# Editing a minibinder against an AcrR family regulator

The target is an AcrR family transcriptional regulator from Actinomycetota. Its site is a mostly helical surface, with nonpolar patches among charged and polar residues.

Target sequence: MTSATGAHPTPAYLAATGERKTPSRATPAEAFAAARHRFLHGERLDMGELATELRVSRTTLYRWTGDRDRLLADVVWFELHRLVENAIAAAPGSGLPRLRQGIEWFLDATAQAAPLRALLATEGERAVRMLTAPNGPIRPRLVGLLTDAIEQEVTEGNYRPPAPPATLADGIVALGERYLHNGGDPTLNPDPATAHTVIALLLREEGISG

Starting binder, 72 residues: MATREEILEKGKKIFEEAKERGPDAAYDLAKDFIEEFGKNDDDGLKALVKFVIFALSFYFPDFETLEEEFER

Predicted structure:
């Protein structure tokens, strides 16, 4: 490797040029980003491999993240949270038309999301529980986010809901689970069109009460 | 000039191209999309472009850097 002219830099040269990188250790944010990368690319999250990649101990990694399932759930929620927010922000108008459009875009994107399909394929029942358990890391947060979106339209005077916003949000999530995930059954295809239709009926404004 | 329908149709075209021929084949289309529609004074249309870019990044992680560049 060394040429006749002495290609190896001296310690004095390396110090003078600032070749030292800082920080020398990864951070919790880098651990999250590395886990997120694995999720988006359909790769399994292995905590030993992650610790090795980040050059930290497994003890340090678990301290930062809790555990594998919690880290994975946090990454999944991070993506779903952003998807809902972006879809609603992009939806035109106000009130029911806005809510329907945002929710439909969210469901369409979820139905086509390769990372979520890969998660179901590689994690099986664990992914189904993660996404759908009533007291799990995803479902209560998703219901809450949709409840807040509906309540905002109600508060602004743009929407007259046929049921309490939390009830509607819970129903929307349940319908998404039924028509997009099919309980994790890989032999069944997502059916966002049916979900759209039933959700539209669910959201029809007050005036049909009886 | 630009309409919501035009932005959505162009986004769908990019998605279909990435699905059929791989995200590398559609990457230049996504960059062109950002250049054509990303400089928009209408807040609603700007939010729509952002959503399209985010959805593409969520479908195809290869587009992840475009989302970051759009936000800058």

All structures here are computed, and every verdict on binding comes from a prediction rather than a measurement. Each candidate makes edits to the baseline, the best binder so far.

## Candidate 1

Q: On binder helix 3, Phe54 rests against target Arg82, Leu83 and Asn86, while Tyr59 touches target Ala109 and Gln112 and hydrogen-bonds to the Asp108 backbone. How do F54V and Y59N together change affinity?

A: They probably lower it sharply, and the baseline stays. The prediction finds no reliable binding arrangement. Losing two aromatic rings may remove too much packing, though neither edit can be blamed alone.

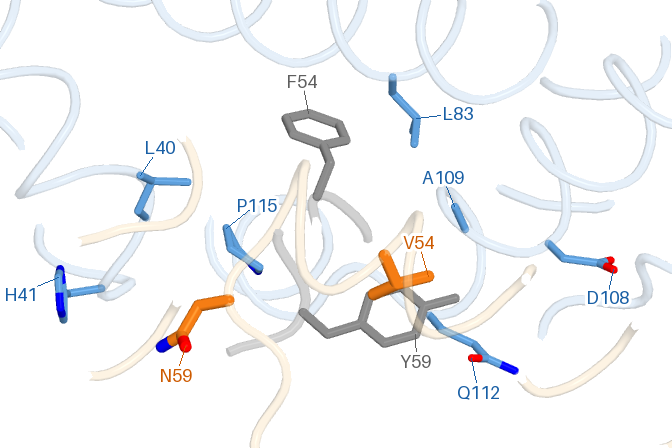
Y59N and F54V, with old side chains gray, new ones orange, and target residues, including Leu83, Asp108 and Gln112, blue. Dashes in these pictures mark polar contacts in a single prediction; the description keeps to bonds found in a majority of the models.

## Candidate 2

Q: Leu48, on binder helix 3, lies against target Trp105. Is L48Q positive, negative or null for affinity?

A: Negative, the prediction says, and the candidate cannot be placed with confidence. A polar amide is probably a poorer partner than leucine for the tryptophan ring.

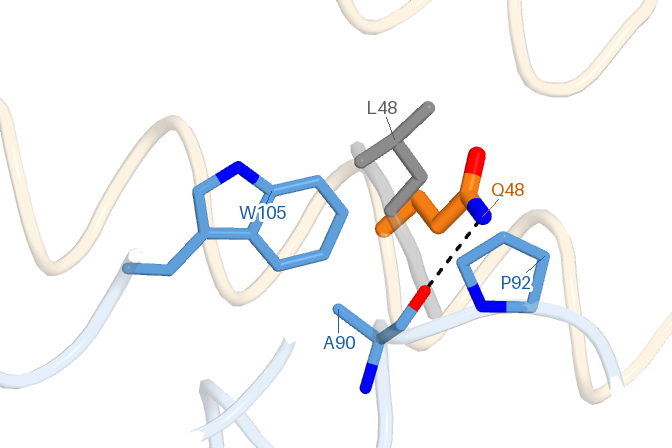
L48Q beside target Ala90, Pro92 and Trp105.

## Candidate 3

Q: Lys19, on binder helix 1, grazes target Gln112, and binder Leu48 meets target Trp105. Is K19L with L48M affinity-enhancing, affinity-reducing or neutral?

A: It is predicted to be strongly affinity-reducing, with no dependable docking. Flexible methionine may fit the tryptophan less well than branched leucine, but replacing the charged lysine could also matter.

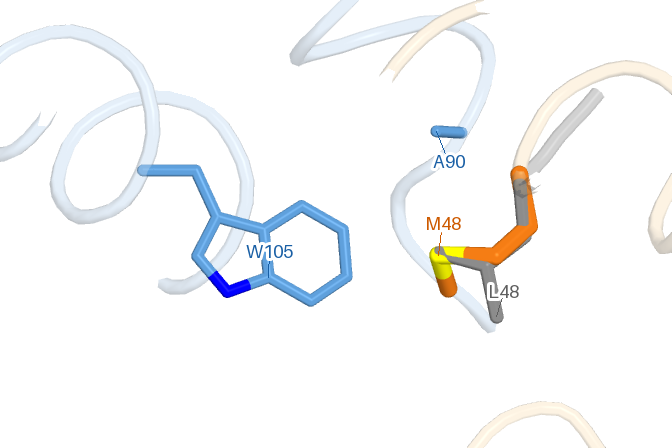
L48M near target Ala90 and Trp105.

## Candidate 4

Q: Arg4, on binder helix 1, hydrogen-bonds to the target's Ala90 backbone and touches Pro92. Binder Phe54 covers target Arg82, Leu83 and Asn86. Do R4L and F54N make a weaker binder?

A: Yes, weaker as modelled, and its placement is uncertain. Leucine's side chain cannot make the hydrogen bond, and asparagine offers little nonpolar surface, so either may contribute.

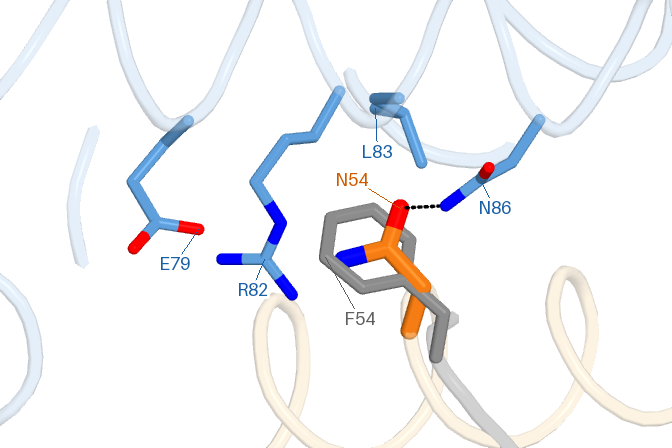
F54N among target Glu79, Arg82, Leu83 and Asn86.

## Candidate 5

Q: On binder helix 3, Phe51 contacts target Asn86, Ala87, Ala90 and Trp105, and Phe58 contacts target Leu40, Glu79, Leu83, Ala113 and Leu116. Is F51S with F58Y better than, worse than or the same as the baseline?

A: Far worse in predicted binding, with no convincing complex. Serine may leave a gap, while tyrosine may push a hydroxyl into largely nonpolar surroundings.

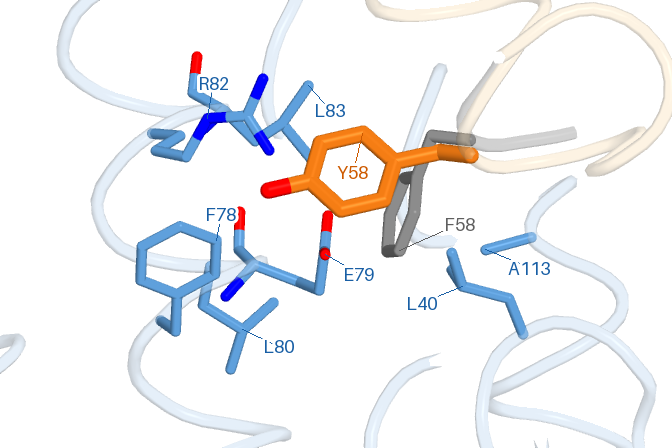
F58Y laid onto the earlier design's pose, near target Leu40, Glu79, Leu83 and Ala113.

## Candidate 6

Q: Binder Leu48 touches target Trp105, and Glu64, on binder helix 4, forms a salt bridge with target Arg36. How do L48E and E64R change affinity?

A: They are expected to lower it greatly, and no trustworthy arrangement emerges. Burying a charge against the tryptophan and setting arginine opposite arginine are both plausible costs.

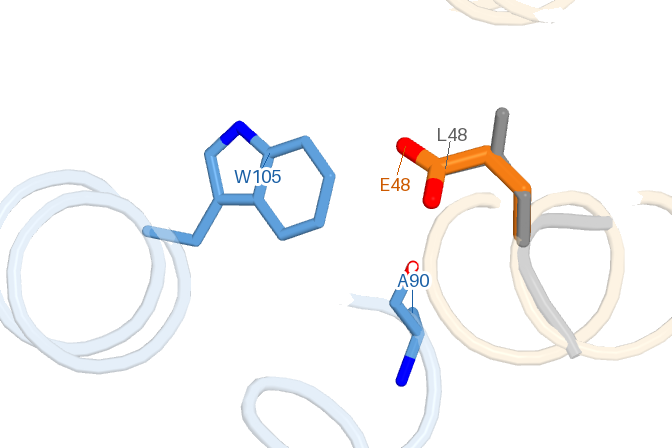
L48E laid onto the earlier design's pose, beside target Ala90 and Trp105.

## Candidate 7

Q: Binder Phe54 sits against target Arg82, Leu83 and Asn86. Would you rate F54M positive, negative or null for affinity?

A: Null by prediction, so the baseline keeps phenylalanine. Methionine reaches the same partners, suggesting that a long nonpolar chain can replace the ring. Nearby, binder Ala47 and Leu48 pick up target Ala90, while binder Phe51 trades that contact for target Leu83.

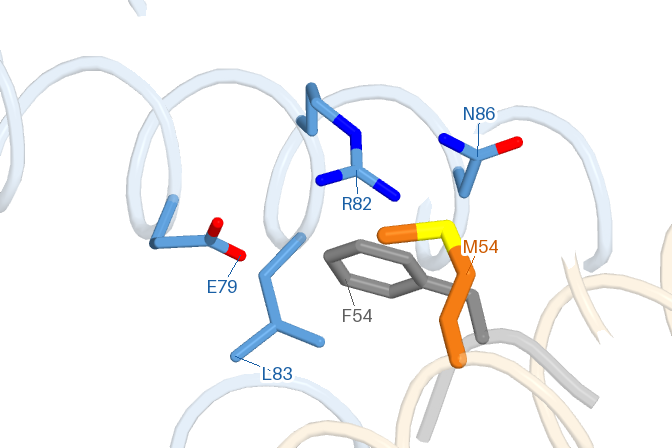
F54M with target Glu79, Arg82, Leu83 and Asn86.

## Candidate 8

Q: Binder Arg4 engages target Ala90 and Pro92, and Pro61, on binder helix 4, nestles against target Leu40 and His41. Is R4L with P61H affinity-enhancing, affinity-reducing or neutral?

A: Affinity-reducing, as computed, with the binding position unresolved. Histidine may fit poorly where compact proline sits, or the loss of arginine's hydrogen bond may be responsible.

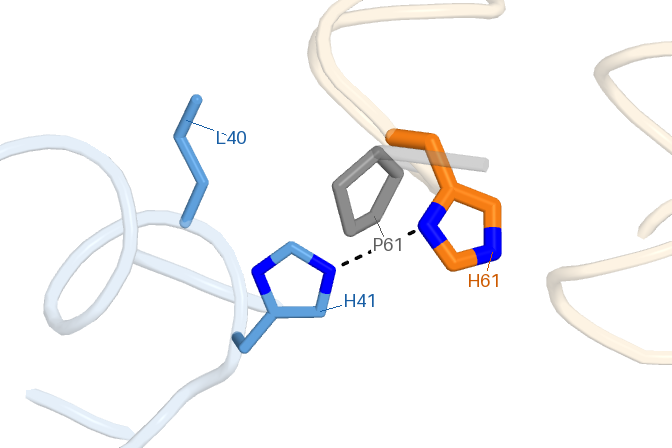
P61H next to target Leu40 and His41.

## Candidate 9

Q: Binder Tyr59 bonds to the target's Asp108 backbone and touches Ala109 and Gln112. Does Y59N alone make a weaker binder?

A: No, it is predicted to be stronger, and it becomes the baseline. Asn59 hydrogen-bonds to the backbone of target Ala113, in a loop that a short polar side chain may reach more comfortably. Candidate 1's loss therefore points to F54V, alone or in combination.

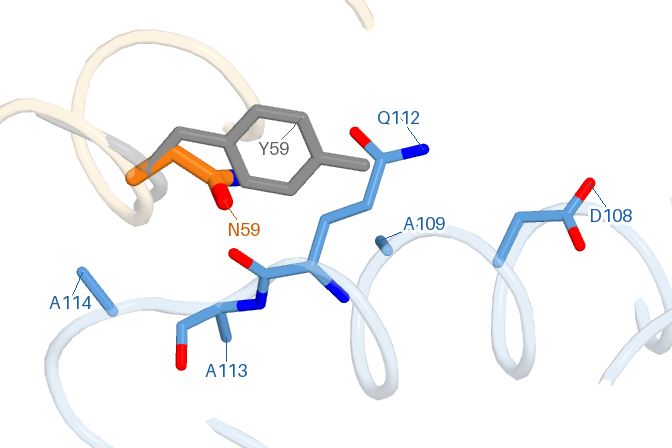
Y59N with target Asp108, Ala109, Gln112, Ala113 and Ala114.

## Candidate 10

Q: Binder Arg4 meets target Ala90 and Pro92, while binder Phe51 spans target Asn86, Ala87, Ala90 and Trp105. Is R4V with F51M better than, worse than or the same as the baseline?

A: Much worse in modelled binding, and no clear docking is found. Methionine may not reproduce the ring's broad packing, and valine may be too short for its site.

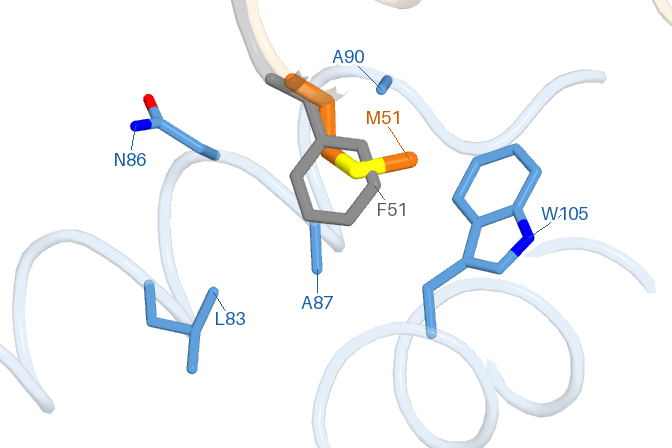
F51M among target Leu83, Asn86, Ala87, Ala90 and Trp105.

## Candidate 11

Q: Glu36, on binder helix 2, has no consistent contact with the target. How does E36K change affinity?

A: It lowers predicted affinity. Lys36 has no lasting partner either, but the binder sits differently. Direct contacts do not explain the result, though the charge reversal might act at a distance.

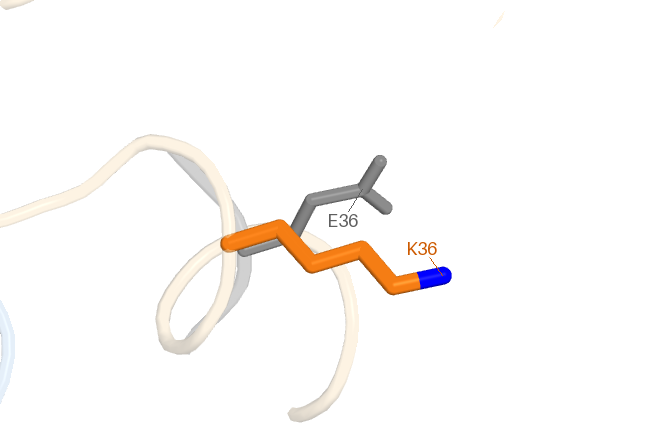
E36K, with the old binder laid onto the new pose and no target residue close enough to draw.

## Candidate 12

Q: Binder Arg4 contacts target Ala90 and Pro92, and binder Phe58 lies among target Phe39, Leu40, Glu79, Leu83, Ala113 and Leu116. Are R4M and F58L together positive, negative or null for affinity?

A: Positive in the prediction, and both join the baseline. Met4 gives up the backbone hydrogen bond and rests on target Pro92 and Trp105. Leu58 only brushes target Leu40, Glu79, Ala113 and Pro115. Binder Phe54 gains contact with target Asn86, and binder Asn59 bonds to the backbone of target Ala114. Extra nonpolar cover on the tryptophan or easier seating of helix 3 could explain the gain, but the edits are not separated.

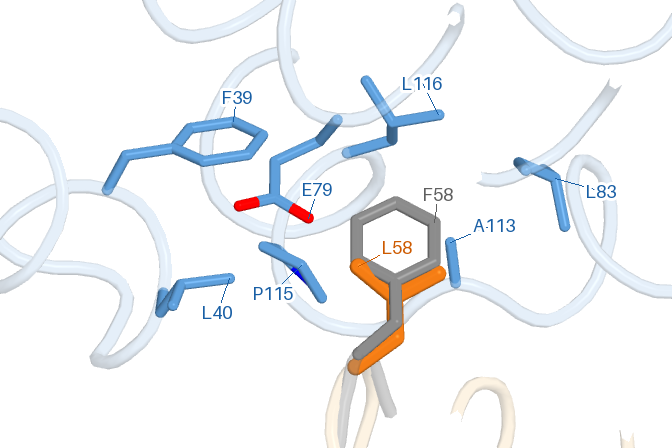
F58L amid target residues including Leu40, Glu79, Ala113 and Pro115.

## Candidate 13

Q: Neither Ala55, on binder helix 3, nor Asp62, on binder helix 4, keeps contact with the target. Is A55V with D62E affinity-enhancing, affinity-reducing or neutral?

A: It is computed to be strongly affinity-enhancing, and both edits carry forward. Val55 just reaches target Ala109, while Glu62 has no regular partner. Valine may fill a small gap and glutamate may stabilize its helix, but the contacts alone do not explain so large a gain.

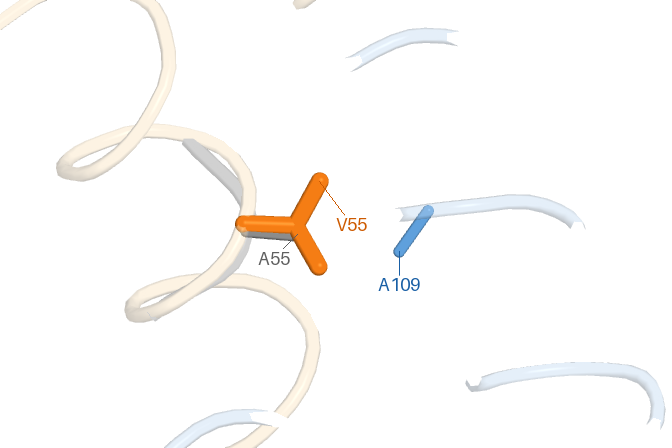
A55V beside target Ala109.

## Candidate 14

Q: On binder helix 3, Ala47 skims target Ala89 and Ala90, and Phe51 presses against target Asn86, Ala87, Ala90 and Trp105. Do A47V and F51L make a weaker binder?

A: Yes, it is expected to be weaker. Val47 meets both alanines more fully and Leu51 keeps the ring's partners, but binder Phe54 loses target Asn86. Added bulk may shift the helix, or leucine may fill the ring's space less well.

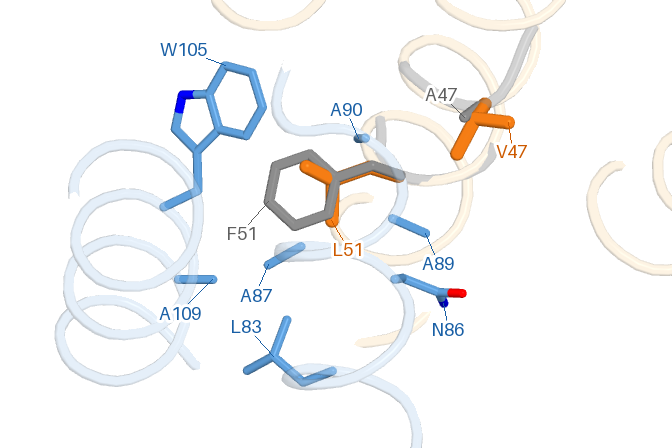
F51L and A47V near target Asn86, Ala87, Ala89, Ala90 and Trp105.

## Candidate 15

Q: Glu20, on binder helix 1, has no stable target contact, while Glu67, on binder helix 4, forms a salt bridge with target Arg82. Is E20K with E67A better than, worse than or the same as the baseline?

A: About the same in predicted binding, so neither edit is kept. Neither new residue holds a target contact. The lost bridge may be worth little, as is common for exposed ion pairs, unless E20K compensates.

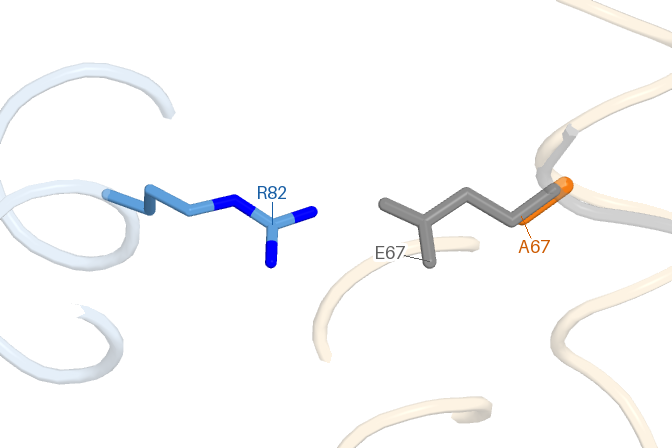
E67A opposite target Arg82.

## Candidate 16

Q: Binder Leu58 now sits against target Glu79, Ala113 and Pro115. How does L58Y change affinity?

A: It lowers modelled affinity sharply, and the baseline stays. Tyr58 keeps those partners and adds target Leu40, so lost contacts are not the evident cause. Its larger ring may crowd the site, or its hydroxyl may be costly to bury.

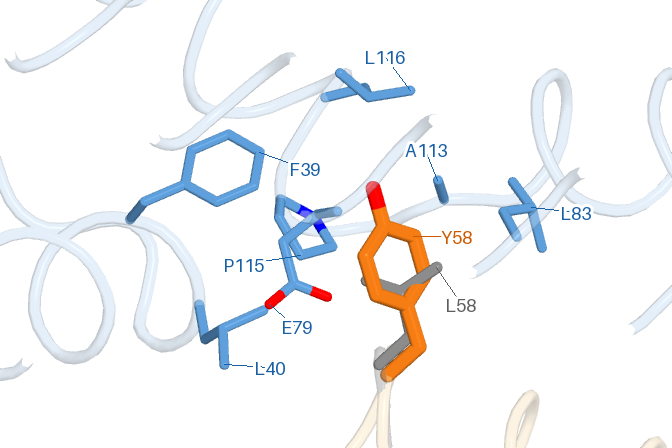
L58Y surrounded by target residues including Leu40, Glu79, Ala113 and Pro115.

## What this target wants from a binder

The best design is candidate 13, which carries R4M, A55V, F58L, Y59N and D62E and is predicted to bind far better than the start.

Final sequence: MATMEEILEKGKKIFEEAKERGPDAAYDLAKDFIEEFGKNDDDGLKALVKFVIFVLSLNFPEFETLEEEFER

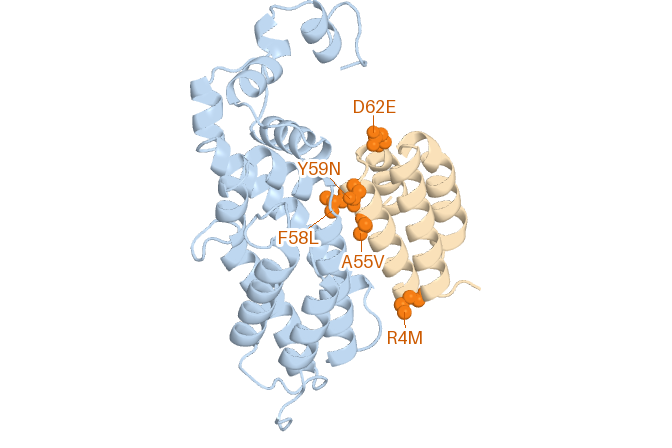
The final complex, with the target pale blue, the binder pale orange, and side chains that differ from the start as orange spheres.

The predictions favor nonpolar cover for target Trp105, supplied by binder Met4, Leu8, Leu48 and Phe51. Every candidate that replaces Leu48 or Phe51 fares worse, although only L48Q is tested alone. Binder position 54, facing target Arg82, Leu83 and Asn86, accepts phenylalanine or methionine, whereas candidates with valine or asparagine there fall behind.

Farther along helix 3, they favor leucine over tyrosine at binder position 58, and asparagine at 59 to reach the target backbone around Ala113 and Ala114. Binder Val55 and Glu62 are favored as a pair. On helix 4, the binder retains Pro61 against target Leu40 and His41, and Glu64 opposite target Arg36, while its Glu67 bridge to target Arg82 appears dispensable.

The predictions discourage polar side chains against the tryptophan, tyrosine at binder position 58, and lysine at binder position 36, even though that position has no steady target partner.